Engineer: The target is a metal-binding protein from Pseudomonadota.

Target sequence: MSELFRPSRRIVVLGLAAVGVQAAWAEDLPEVVATKDPSCGCCEAWVKHLRDEGFRVQVVNAPVNPVKARLGVPRELASCHTAQVGGYVVEGHVPASAIKRLLAEKPSATGLAVPGMPVGSPGMEVEGVEPATYEVVLFGPGGRTTFARFRGGQAV

Starting minibinder: QRKKILVFVPAELYKDNEDDNFTASVFELDENGILKMLGEKTFRKPVEIEGYKLEKVVEKDGFYIFIFEKEQ

Co-folded model of the target and the binder:
Amino acid sequence: MSELFRPSRRIVVLGLAAVGVQAAWAEDLPEVVATKDPSCGCCEAWVKHLRDEGFRVQVVNAPVNPVKARLGVPRELASCHTAQVGGYVVEGHVPASAIKRLLAEKPSATGLAVPGMPVGSPGMEVEGVEPATYEVVLFGPGGRTTFARFRGGQAV
Amino acid sequence: QRKKILVFVPAELYKDNEDDNFTASVFELDENGILKMLGEKTFRKPVEIEGYKLEKVVEKDGFYIFIFEKEQ
Repeated sequence: MSELFRPSRRIVVLGLAAVGVQAAWAEDLPEVVATKDPSCGCCEAWVKHLRDEGFRVQVVNAPVNPVKARLGVPRELASCHTAQVGGYVVEGHVPASAIKRLLAEKPSATGLAVPGMPVGSPGMEVEGVEPATYEVVLFGPGGRTTFARFRGGQAV
Repeated sequence: QRKKILVFVPAELYKDNEDDNFTASVFELDENGILKMLGEKTFRKPVEIEGYKLEKVVEKDGFYIFIFEKEQ
């Protein structure tokens, strides 16, 4: 009749189930992995912009062309640096708000690009030079579409 | 308006008064405000681009940006 007096086994099972849930409370932005040429100084200012907007960023100083080829960045969309975040490619001086929208919407695409370096885009602000109006391009196997439009750092 | 040339020089390299040359990134700024990299070029002080006049120099994020406008 000693088996009727073992209630503690139920308590042990309950204790184990409570421990494993704590890690799911925070929604973190994915880490950004940015590859840049060591000589590309404007890329560092873009990295700072992302960090100021809540991203963790790992910088890899390496030749960019092999990375662009592996990640499927079209030559027409190429910029000075190439990044990966949340399974997407982010090419060039893409505003952090556009990246956050990409990660929220999760479209079927390769990623976003800002071709070249528009003056006034994040990291490319130049005192005394008028900020450009530019497009953020969503690209992938299905083609290319305008994801967002900016003038300098402001969505338009 | 004429296209401009922007030269990005690391400020620490430029502040040295040594008679050494340094490598800096050269960009073309088009009428729409888009920078396209032309490449890297070796410079000595003063920073000059043939056929262009220095319009201004601005400091940004550890760089001096030399802004050149075509003389014609």

Analyst: Every structure and binding outcome here is computed, and none comes from measurement.

Engineer: The first step is K60R, on binder strand 4. The lysine lies against target M124 and E125, forming a salt bridge with E125 and a hydrogen bond to its backbone. What happens?

Analyst: The mutation is predicted to impair binding. Arginine keeps the E125 interactions but loses M124, suggesting that fit matters here even when charge is preserved.

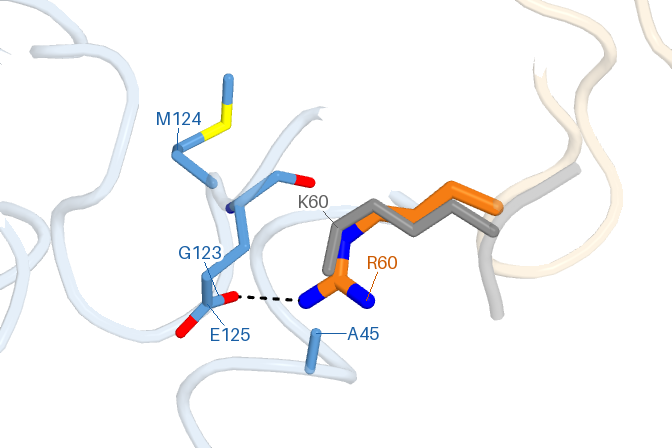
K60R near target M124 and E125, with the old side chain gray, the new one orange and target residues blue. Dashes in these pictures mark polar contacts in a single prediction; only those that persist from model to model count as bonds in the text.

Engineer: What about G33L with D61K? G33, on strand 3, shares a backbone hydrogen bond with target V119, while loop residue D61 grazes target A45.

Analyst: Together they are predicted to diminish binding. Leucine keeps the bond and reaches target E130 and A132, and lysine brushes target K48. Like charges may repel there, but neither mutation is isolated.

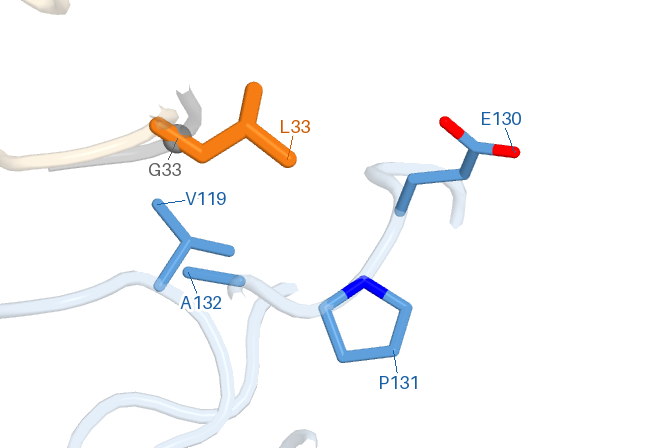
G33L beside target V119, E130 and A132.

Engineer: And L29Q, on strand 2, where leucine only skims target V119 and V129?

Analyst: Predicted binding is essentially unchanged. Glutamine makes the same faint contacts, so the position seems peripheral, although binder E40 loses its hydrogen bond to target S39.

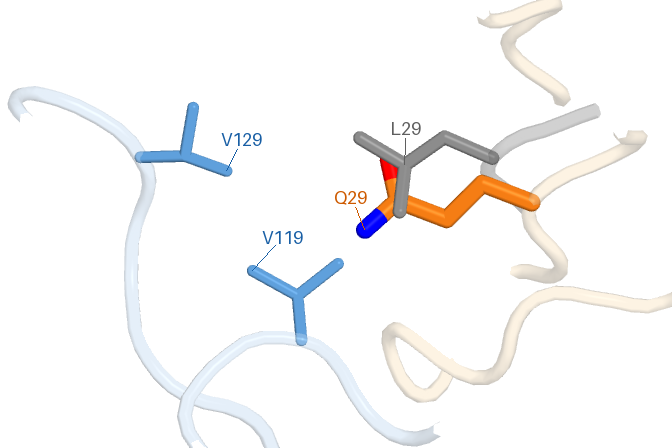
L29Q near target V119 and V129.

Engineer: Next are two loop mutations, N32W and D61N. The original residues lightly touch target A132 and A45, respectively.

Analyst: This pair is predicted to impair binding. Tryptophan adds little contact, while asparagine settles against A45. The cost may lie elsewhere, in hydrogen bonds lost from binder E40 to target S39 and from binder K60 to the target E125 backbone.

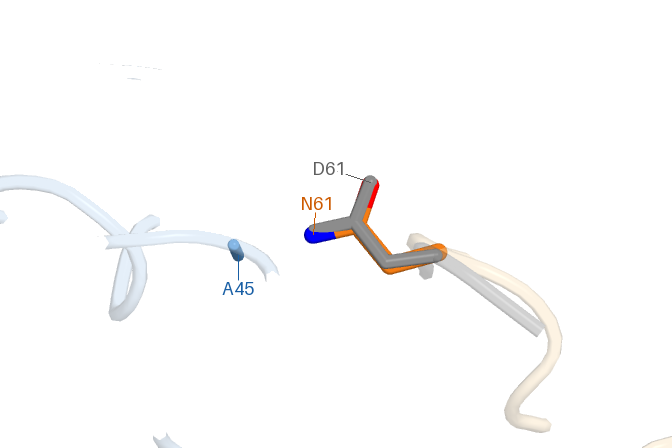
D61N beside target A45.

Engineer: How about K60Y with I67M? K60 engages target M124 and E125, and I67, on strand 5, just reaches target V126 and V129.

Analyst: Predicted binding diminishes. Tyrosine contacts M124 through V126 and hydrogen-bonds to E125, methionine rests on V129, and binder K56 bonds to the target G128 backbone. Losing the salt bridge may outweigh these gains, though methionine could share the blame.

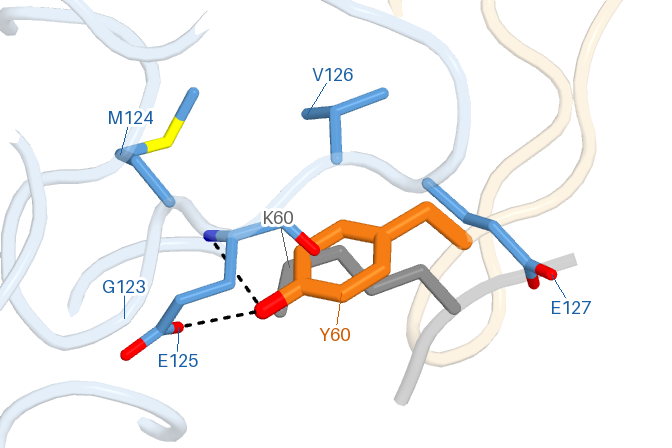
K60Y among target M124, E125 and V126.

Engineer: Take F8W with I34L. F8, on strand 1, grazes target M124, and I34, on strand 3, sits against target P118.

Analyst: The prediction stays about level, so the starting design remains the current lead. Tryptophan skims target G123 and V126, leucine meets target M117 and P118, and binder L6 reaches V126. The extra contacts bring no evident benefit.

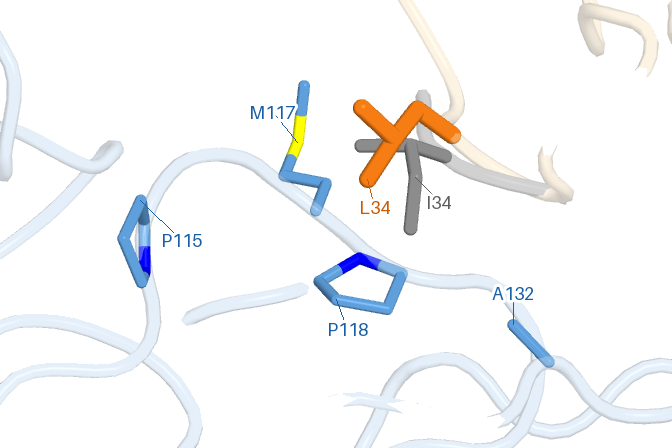
I34L beside target M117 and P118.

Engineer: What of G33F with L35Y, both on strand 3? Their backbones bond to target V119 and M117, respectively, and the leucine nestles among target M117, V119 and M124.

Analyst: They are predicted to impair binding severely. The binder can't be placed reliably, so new contacts are unknown. Two aromatic rings may crowd the backbone pairing.

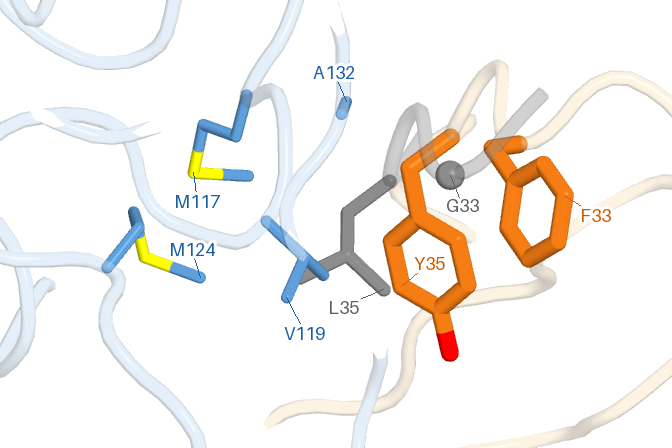
L35Y and G33F laid onto the earlier design's pose, near target M117, V119, M124 and A132.

Engineer: Then K56R with F63E? K56, on strand 4, brushes target E127 and G128, while F63, on strand 5, leans on target G41.

Analyst: This step is predicted to improve binding and becomes the current lead. Arginine lies against G128 and bonds to the E127 and G128 backbones, while glutamate only skirts target S39 and G41. Binder K60 gains a bond to the target G123 backbone, and binder E40 loses its bond to S39. The added hydrogen bonds may help, but neither mutation can take sole credit.

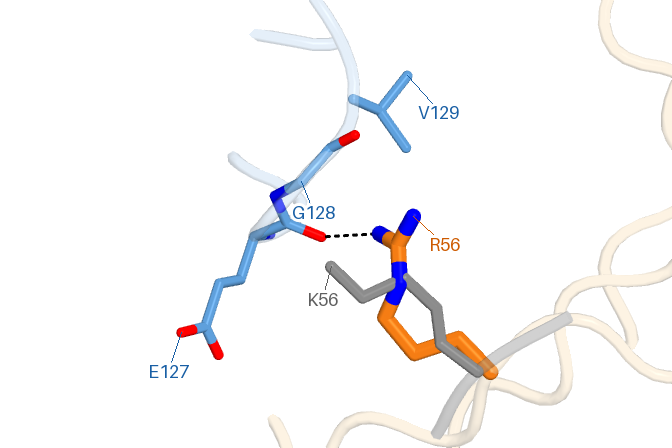
K56R near target E127, G128 and V129.

Engineer: In that lead, F8 on strand 1 rests against target M124. What does F8A do?

Analyst: It is predicted to diminish binding. Alanine makes no lasting contact with the target, so the ring probably supplies useful hydrophobic cover for the methionine.

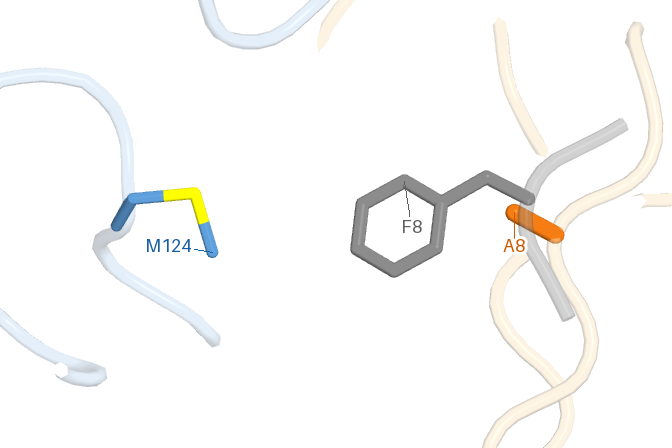
F8A beside target M124.

Engineer: And K60W with E63F? K60 has its contacts with target M124 and E125, including the salt bridge, plus bonds to the G123 and E125 backbones. E63 grazes target S39 and G41.

Analyst: Predicted binding is sharply impaired. Tryptophan retains only M124, and phenylalanine finds no stable contact. Since the starting design accommodates F63, losing lysine's polar interactions is the likelier cause.

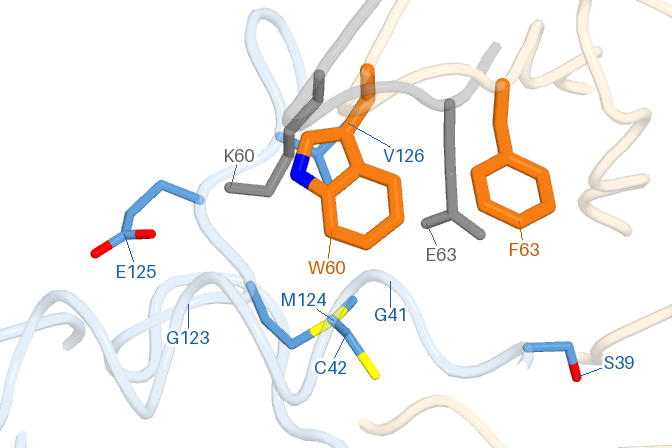
K60W and E63F with target S39, G41, G123, M124 and E125.

Engineer: What about K36W, on strand 3? That lysine has no consistent contact with the target.

Analyst: The mutation is predicted to boost binding, and it joins the current lead. Tryptophan lies over target P115 and G116, and binder I34 now meets G116 too. Proline and glycine plausibly offer a good resting surface for a broad, flat ring.

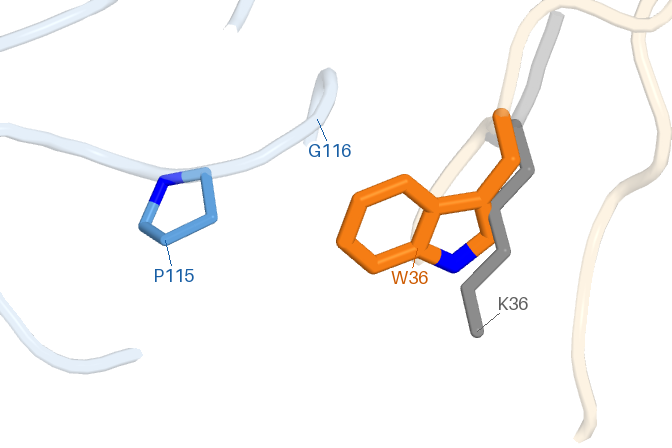
K36W beside target P115 and G116.

Engineer: Next is L6W with F27Y. L6, on strand 1, makes no persistent contact, while F27, on strand 2, touches target M117.

Analyst: Binding is predicted to improve, and both mutations carry forward. Tryptophan spans target V119, V126 and V129, while tyrosine keeps M117. Binder F8 gains M117, and binder V58 and K60 gain V126, although K60 loses its salt bridge. Covering the three valines is a plausible explanation, but tyrosine's share can't be separated.

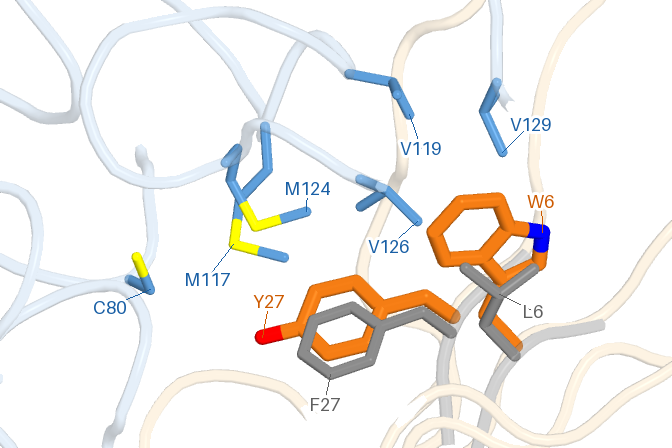
L6W and F27Y among target M117, V119, V126 and V129.

Engineer: How does R56M fare? In the current lead, this strand 4 arginine hydrogen-bonds to the target E127 backbone.

Analyst: It makes little difference to predicted binding. Methionine only brushes target E127 and V129, so the bond appears dispensable in this design.

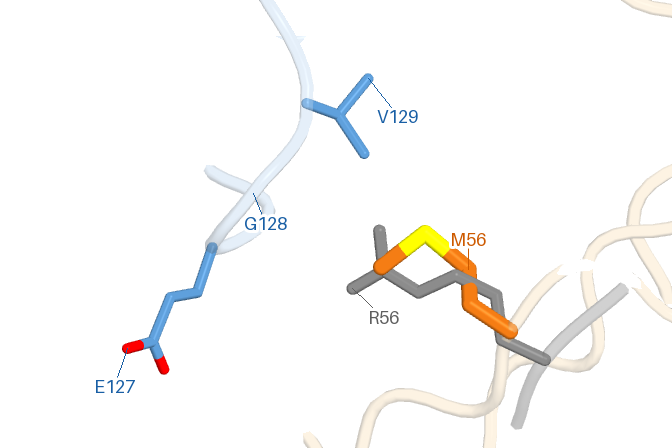
R56M near target E127, G128 and V129.

Engineer: Suppose R56M comes with E63Q. Arginine has that same bond, and E63, on strand 5, now rests on target G41 and bonds to its backbone.

Analyst: Again the prediction holds steady, and the lead stays. Methionine remains marginal, glutamine touches G41 without the bond, and binder K60 regains its bond to the target E125 backbone. Binder position 63 seems not to require a negative charge.

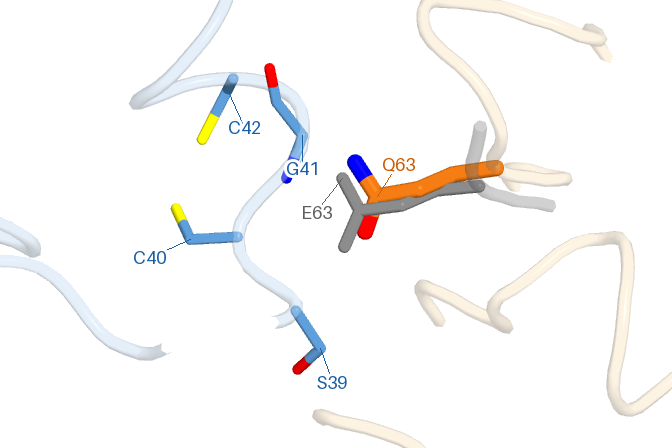
E63Q beside target S39 through C42.

Engineer: What about L35R with E63Y? L35 pairs with the target M117 backbone and contacts M117 and V119, while E63 engages target G41.

Analyst: These are predicted to diminish binding greatly, leaving no trustworthy bound arrangement to inspect. Burying a charge among hydrophobic side chains is a likely problem, though tyrosine may contribute.

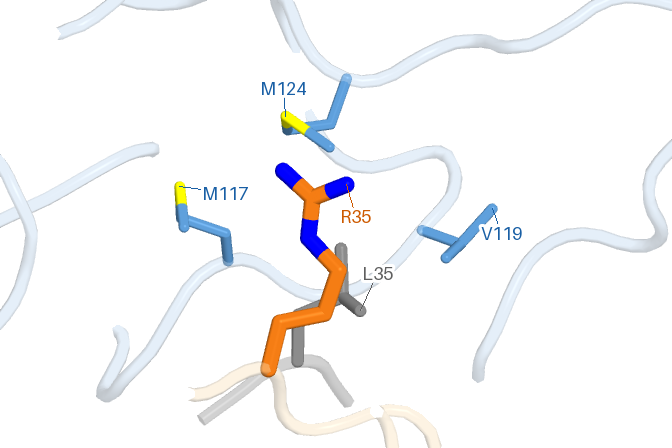
L35R near target M117, V119 and M124.

Engineer: And N32H with R56H? Loop residue N32 skims target A132 and T133, and R56 bonds to the target E127 backbone.

Analyst: Predicted binding is much the same, so neither is kept. H32 retains the light contacts, H56 has no regular partner, and binder E63 no longer rests on target G41. Both mutated positions appear tolerant of histidine.

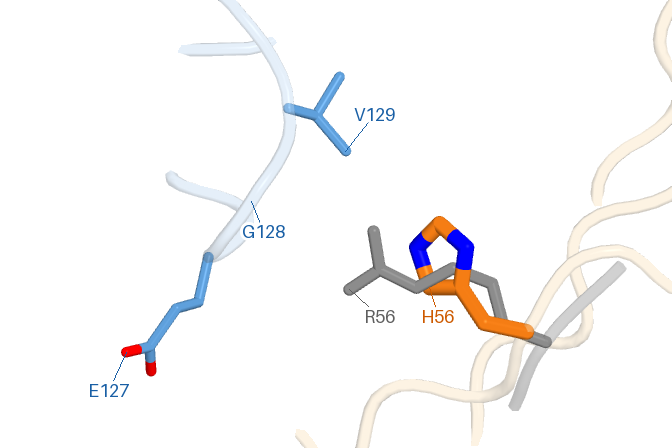
R56H near target E127, G128 and V129.

Engineer: Which design comes out best overall?

Analyst: The one carrying L6W, F27Y, K36W, K56R and F63E. Together they are predicted to improve binding greatly over the start, and the interface is modelled with confidence.

Final sequence: QRKKIWVFVPAELYKDNEDDNFTASVYELDENGILWMLGEKTFRKPVEIEGYKLERVVEKDGEYIFIFEKEQ

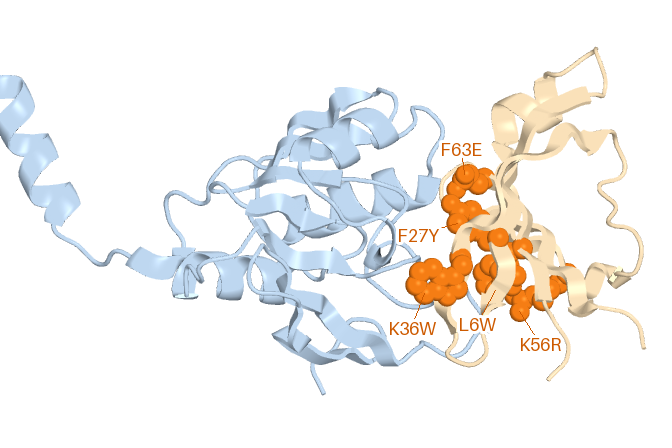
The final complex, with the target pale blue, the binder pale orange and side chains that differ from the start as orange spheres.

Engineer: So what does this target want from a binder?

Analyst: The predictions favor a strand that pairs binder G33 and L35 with the backbones of target V119 and M117, surrounded by hydrophobic side chains. Binder W6 covers the target's three valines, aromatic F8 and Y27 meet its methionines, and I34 and W36 lie along its prolines and G116. Lysine is preferred at binder position 60, where it combines nonpolar contact with hydrogen bonding to the target backbone. Binder positions 56 and 63 allow some variety.

The changes to avoid are shrinking F8, swapping K60 for something bulkier, and putting large or charged residues at binder positions 33 and 35, though that last warning rests on paired mutations.